The target was an STI1 domain-containing protein from Rotaria.

Target sequence: MEGYQQCTIGSSDDSEEVRKRALADPEIQQILGDPSMCLILDQMQNEPLAICEHLRNPVIAQKIQKLMNAGIIAIHLI

Starting minibinder sequence: SDERIRRLVEEVYRSWRESGEFDVPISVVKSFSEEEMKRFFKYAARYAMKEGKKAGLSPLEAKLIVAGFLVRIIMALQQ

Backbone model:
Amino acid sequence: MEGYQQCTIGSSDDSEEVRKRALADPEIQQILGDPSMCLILDQMQNEPLAICEHLRNPVIAQKIQKLMNAGIIAIHLI
Amino acid sequence: SDERIRRLVEEVYRSWRESGEFDVPISVVKSFSEEEMKRFFKYAARYAMKEGKKAGLSPLEAKLIVAGFLVRIIMALQQ
């Protein structure tokens, strides 16, 4: 079921390309390459309230904020 | 009830993804019991993952959408 819809053609146009370019940003790749961040992102799918604990750690909160500011987590666009 | 929680999650997610407006009825969500709040967040994560995959996002992109949705909910509740 990984092929539910091919990524580049999917339901989105410019927003998918913007997201792909943000994911190519070296700072963003460094954050997403952090093993702690990878574990946190996986944990949120099964234990979503665990993010409240992680947000109390200012290093993790800053990394999440950078992901939000880059529009990757995001958002509505800004 | 579970039906109310599901409907609420879907409306907030749809508004966010379609218009960029994150319209959480804060008083309703803050009135949830601890068990309702757990179910609310579990459904929110599951729904956002399902919708991301339906939209053709990669697994990483879908995880990031889930994270964004949950963080936005938390920020709204901490106003």
């Amino acid at each position: 079921m990984e092929g539910y819809q091919q990524c580049t053609i999917g339901s989105s146009d410019d927003s998918e390309e913007v997201r792909k370019r943000a994911l190519a940003d070296p700072e963003i790749q460094q954050i997403l390459g952090d093993p702690s961040m990878c574990l946190i992102l996986d944990q949120m799918q099964n234990e979503p309230l665990a993010i409240c604990e992680h947000l109390r750690n200012p290093v993790i909160a800053q990394k999440i904020q950078k992901l939000m500011n880059a529009g990757i987590i995001a958002i509505h666009l800004i | 009830s579970d039906e109310r929680i599901r409907r609420l999650v879907e409306e907030v997610y749809r508004s966010w993804r379609e218009s960029g407006e994150f319209d959480v009825p804060i008083s309703v969500v803050k009135s949830f019991s601890e068990e309702e709040m757990k179910r609310f967040f579990k459904y929110a994560a599951r729904y956002a993952m399902k919708e991301g995959k339906k939209a053709g996002l990669s697994p990483l992109e879908a995880k990031l959408i889930v994270a964004g949705f949950l963080v936005r909910i938390i920020m709204a509740l901490q106003q």

All structures and binding effects described here, however plausible, were computed rather than measured.

## Variant 1

Two binder mutations were combined: Ala45 to Leu in helix 3 and Pro59 to Gln in helix 4. Ala45 had rested against target Pro48, while Pro59 had no consistent target contact. In the model, the binder bearing both engaged the target less tightly than the starting design, which remained the running best. No reliable pose emerged. Leucine may have crowded Pro48, but the two effects could not be separated.

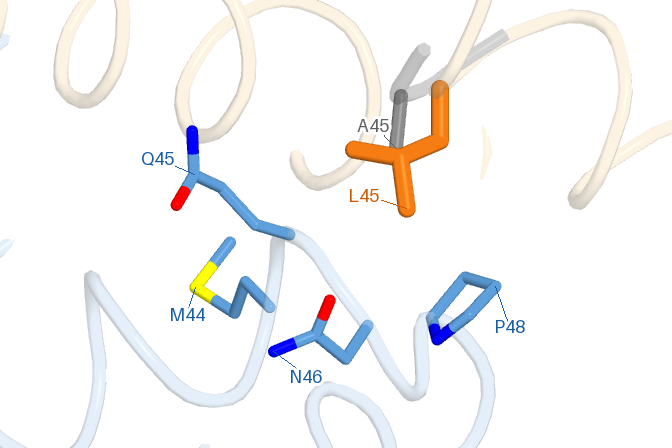
Ala45 to Leu near target Met44, Gln45 and Pro48, with the old side chain gray, the new one orange and target residues blue. These views use one predicted model apiece and draw its polar contacts as dashes; some don't hold up in repeat predictions, and the text doesn't count them.

## Variant 2

Binder Leu64, which lay in helix 4 against target Leu32, Leu41 and Ile72, was changed to Gln. Predicted affinity went down, and the mutation was dropped. The binder could not be placed with confidence, probably because a polar amide was poorly suited to this hydrophobic patch.

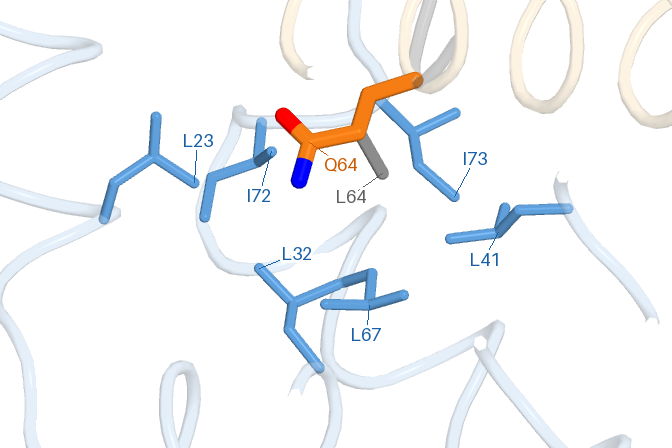
Leu64 to Gln, laid onto the earlier design's pose, near target Leu32, Leu41 and Ile72.

## Variant 3

Binder Leu57, a loop residue that only grazed target Arg19, was changed to Phe. Carrying this mutation, the binder was expected to attach more firmly, and it became the running best. The pose shifted, and Phe57 met target Arg19, Ala74 and Leu77. The larger ring likely covered surface that leucine could not reach.

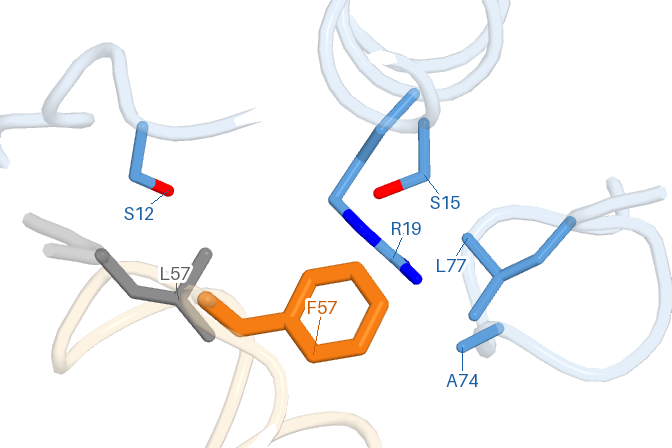
Leu57 to Phe near target Arg19, Ala74 and Leu77.

## Variant 4

Binder Arg17 to Ala, in helix 1, was paired with Leu70 to Gln, in helix 4. Arg17 had brushed target Ile75, and Leu70 had sat against target Met44 and Pro48. The modelled binder engaged the target far less tightly than the running best, and both mutations were discarded. Its pose was uncertain. Losing the nonpolar contacts of Leu70 was a plausible cause, though Ala17 may have contributed.

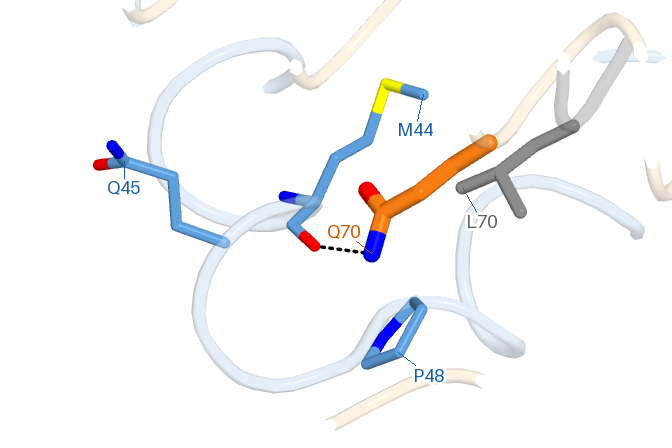
Leu70 to Gln near target Met44, Gln45 and Pro48.

## Variant 5

Binder Glu61 in helix 4, which lay against target Arg19 and formed a salt bridge with it, was changed to Asn. Predicted affinity fell sharply, so Glu61 was retained. No dependable pose was found. Asparagine is shorter and uncharged, which suggested that the ion pair helped anchor the binder.

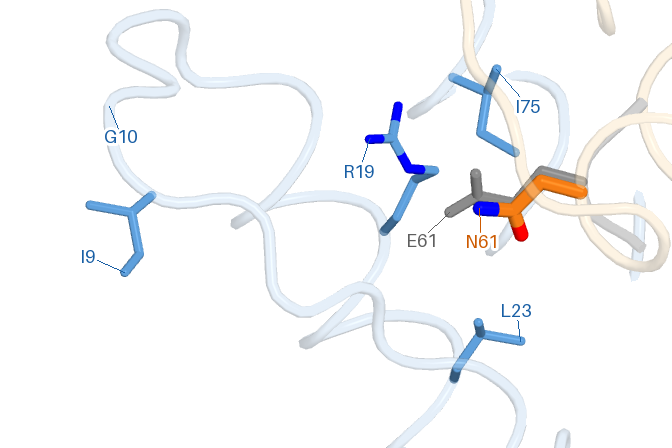
Glu61 to Asn near target Arg19 and Leu23.

## Variant 6

Binder Tyr13 to Phe, in helix 1, was combined with Ile74 to Ala, in helix 4. Tyr13 had lacked a stable target contact, whereas Ile74 had pressed against target Ile51, Cys52 and Leu55. With both mutations, the binder was predicted to attach more firmly and became the running best.

Phe13 reached target Ile75, while Ala74 only skimmed its former partners. Binder Phe41 gained target Ile51 and Cys52, and binder Phe57 lost target Ala74. The smaller residue at 74 may have made room for Phe41, but neither mutation was tested alone.

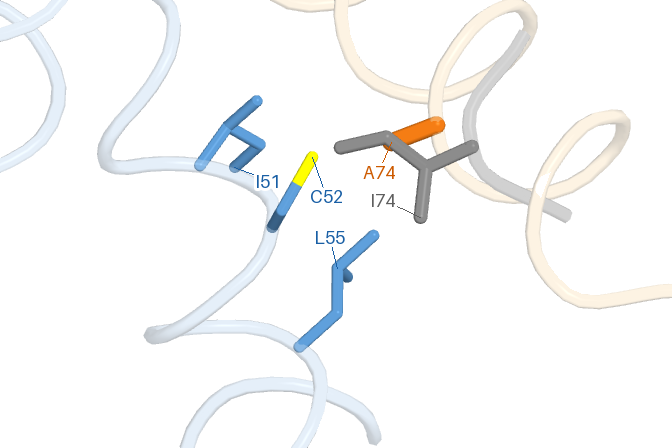
Ile74 to Ala near target Ile51, Cys52 and Leu55.

## Variant 7

Binder Phe41 to Tyr and Ala45 to Ser were made together in helix 3. Phe41 had covered target Pro48, Leu49, Ile51 and Cys52, and Ala45 had touched Pro48. This binder was computed to engage the target less tightly than the running best and was set aside. Ser45 kept its contact, but Tyr41 lost Ile51 and Cys52, and gains elsewhere did not compensate. One or both added hydroxyls probably fitted this nonpolar surface poorly.

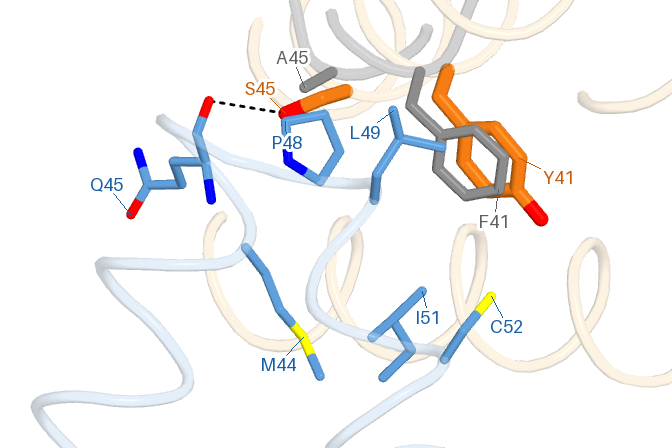
Phe41 to Tyr and Ala45 to Ser near target Pro48, Leu49, Ile51 and Cys52.

## Variant 8

Binder Arg72 in helix 4, in marginal contact with target Met68, was changed to His. Predicted affinity went up, making this the running best. His72 had no persistent target contact in this model. Binder Phe57 gained target Ile78, and binder Ala67 lost target Met44. These changes did not clearly explain the improvement.

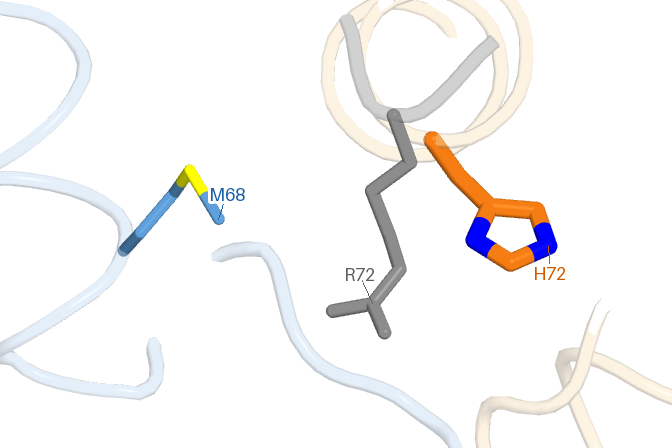
Arg72 to His near target Met68.

## Variant 9

Binder Lys38 in helix 3, which lightly touched target Leu49, was changed to Arg. Carrying Arg38, the binder was expected to attach with about equal firmness, and the running best stood. The contact remained faint, consistent with one long, positive side chain replacing another at the interface edge.

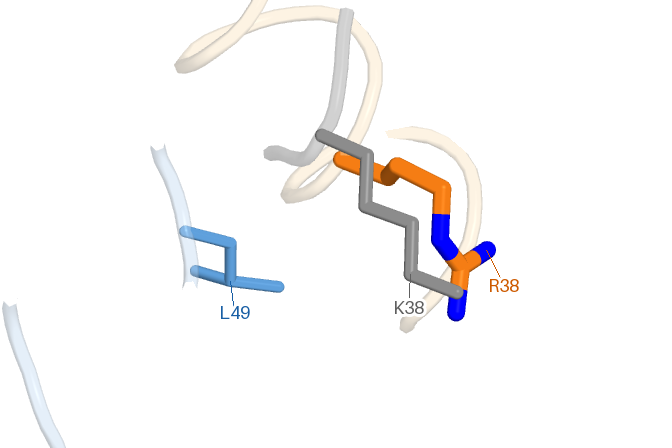
Lys38 to Arg near target Leu49.

## Variant 10

Binder Ala67 in helix 4, which scarcely reached target Leu41, was changed to Leu. In the prediction, this binder engaged the target more tightly than the running best and replaced it. The new leucine settled against Leu41, probably filling hydrophobic space left open by alanine. Binder Val71 also gained target Leu55, and binder Arg17 gained target Leu77, while Arg17 and Phe57 lost target Ile78.

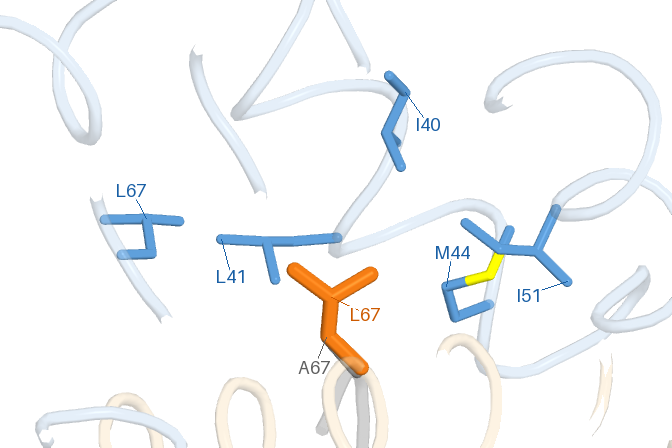
Ala67 to Leu near target Ile40, Leu41 and Met44.

## Variant 11

Binder Glu51 to Arg, in helix 3, was paired with Val71 to Ala, in helix 4. Glu51 had made no lasting target contact, and Val71 had nestled against target Ile51, Leu55 and Ile64. Predicted affinity stayed about the same, and neither mutation was kept. Arg51 hydrogen-bonded to the backbone of target Ile78, which binder Phe13, Ala55 and Phe57 also reached. Ala71 retained only light contacts, a loss that seemed to be either inexpensive or offset.

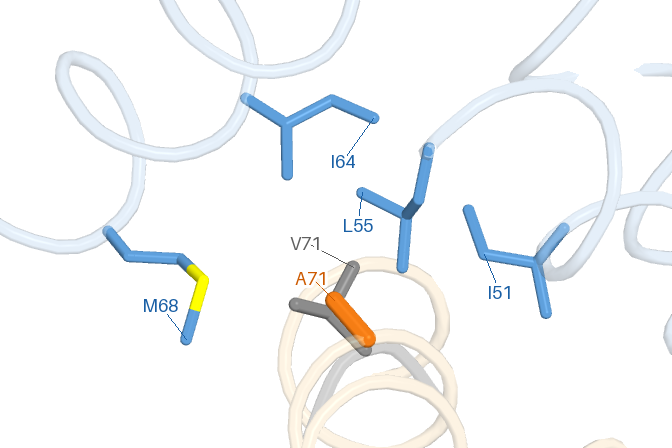
Val71 to Ala near target Ile51, Leu55, Ile64 and Met68.

## Variant 12

Binder Trp16, which leaned on target Ile75 from helix 1, was changed to Leu. With Leu16, the modelled binder attached about as firmly, so Trp16 stayed. Leucine preserved the Ile75 contact, and binder Phe13 gained Ile75 and Ile78. A smaller hydrophobic side chain apparently sufficed.

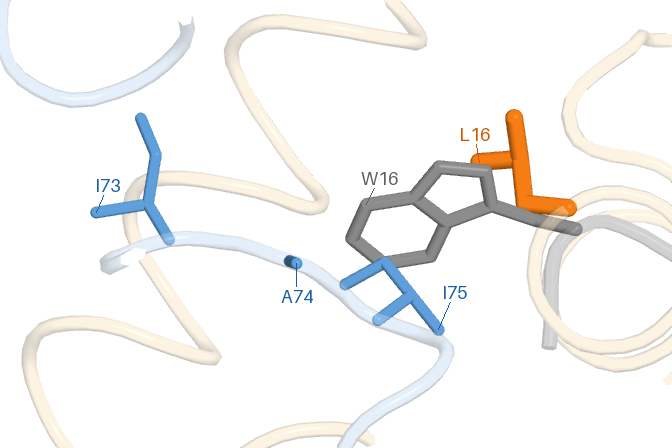
Trp16 to Leu near target Ile73, Ala74 and Ile75.

## Variant 13

Binder Gly68 in helix 4, just within reach of target Ile73, was changed to Ala. The binder bearing Ala68 was predicted to engage the target about as tightly as the running best and was not adopted. Its methyl group met target Met68 and Ile73, while binder Arg17 lost target Leu77. The extra packing was perhaps too modest to matter.

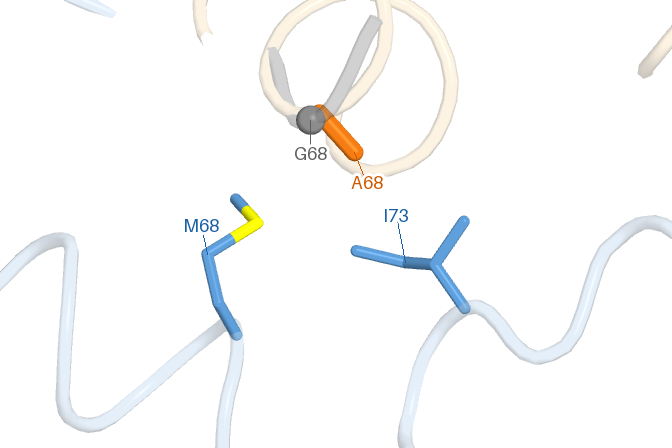
Gly68 to Ala near target Met68 and Ile73.

## Variant 14

Binder Glu51, without a regular target partner, was changed to Arg on its own. Predicted affinity was essentially unchanged, and the running best stood. The hydrogen bond to the backbone of target Ile78 reappeared, but binder Glu61 lost its packing against target Arg19. Arg51 thus offered no net benefit, implying that Val71 to Ala had cost little in variant 11.

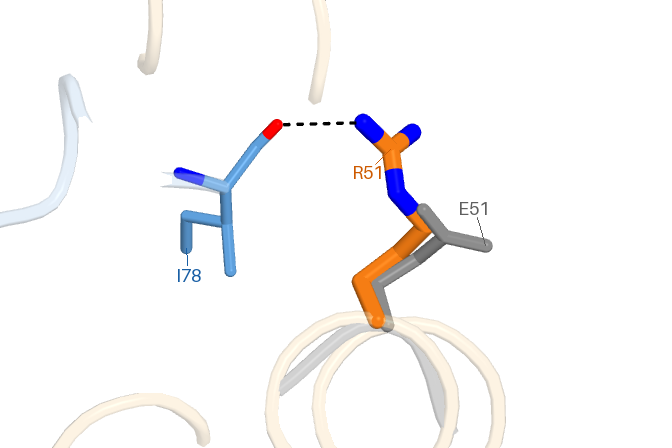
Glu51 to Arg near target Ile78, with the old binder laid onto the new pose.

## Variant 15

Binder Leu70 to Pro was combined with His72 to Arg, both in helix 4. Leu70 had contacted target Met44 and Pro48, and in the running best His72 lay against target Met68. Carrying both mutations, the binder was expected to attach far less firmly, and they were rejected.

Arg72 kept the Met68 contact, but Pro70 lost Met44, and binder Lys42 lost Pro48. Proline lacks a backbone amide hydrogen and probably distorted the helix. Reversing the earlier His72 mutation may have added to the loss.

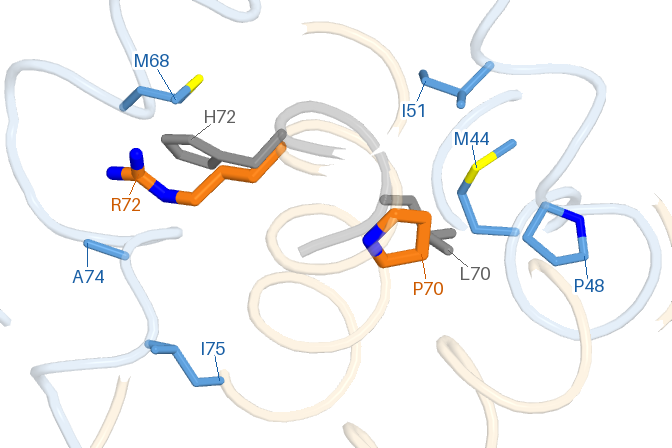
Leu70 to Pro and His72 to Arg near target Met44, Pro48 and Met68.

## Variant 16

Binder Val9 to Ala, in helix 1, was paired with Gln78 to Met, in helix 4. Val9 had no sustained target contact, and Gln78 had grazed target Cys52 and Leu55. In the model, this binder engaged the target less tightly than the running best and was dropped. Met78 made fuller contact with both residues, but binder Leu64 lost target Leu41. Ala9 remained off the interface and may have loosened the binder's own fold, although its effect was not isolated.

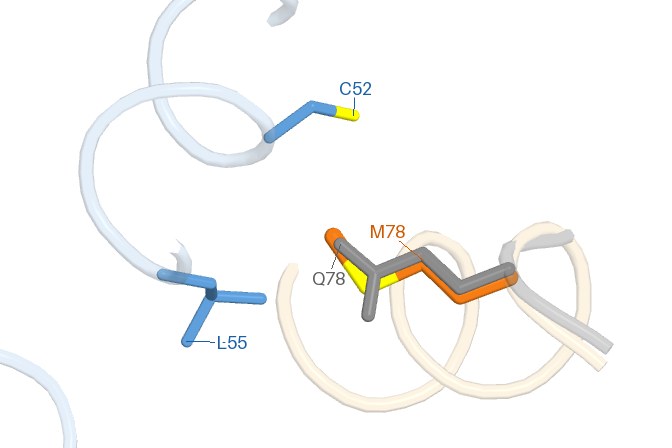
Gln78 to Met near target Cys52 and Leu55.

## Final design and target preferences

Variant 10 was the best overall, with a confidently modelled interface and predicted binding far stronger than that of the starting design. It carried Tyr13 to Phe, Leu57 to Phe, Ala67 to Leu, Arg72 to His and Ile74 to Ala.

Final sequence: SDERIRRLVEEVFRSWRESGEFDVPISVVKSFSEEEMKRFFKYAARYAMKEGKKAGFSPLEAKLIVLGFLVHIAMALQQ

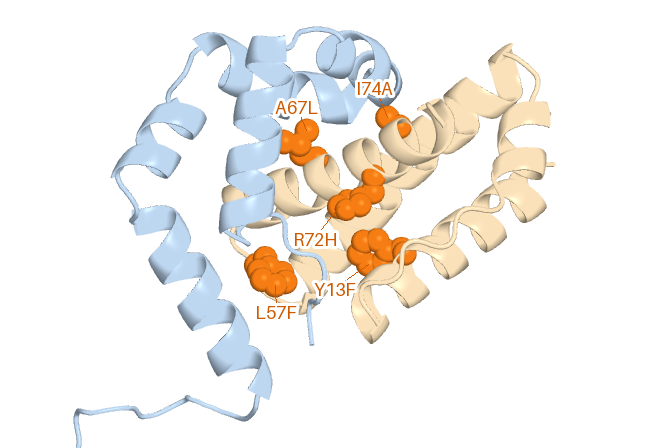
The final complex, with the target pale blue, the binder pale orange and side chains that differ from the start shown as orange spheres.

The predictions favored a largely hydrophobic face centered on binder helix 4. Leucines at binder positions 64 and 67 suited the target patch around Leu41, and binder Leu70 covered target Met44 and Pro48. In helix 3, Phe41 with a small, nonpolar Ala45 suited the surface from target Pro48 to Cys52. Around target Arg19, the models favored an aromatic ring at binder position 57 and a negative charge at 61. Binder Lys63 formed another salt bridge, with target Asp42, but was never varied.

Binder Phe13 and Ala74 were favored as a pair, and His72 was preferred to arginine for unclear reasons. Positions 16, 38, 51, 68 and 71 tolerated the substitutions tried, and added contacts alone did not ensure a predicted gain. The predictions argued against a polar residue at binder position 64 and against losing Glu61. Less directly, since these came in paired mutations, they disfavored glutamine or proline at 70, added hydroxyls at 41 and 45, and extra bulk at 45.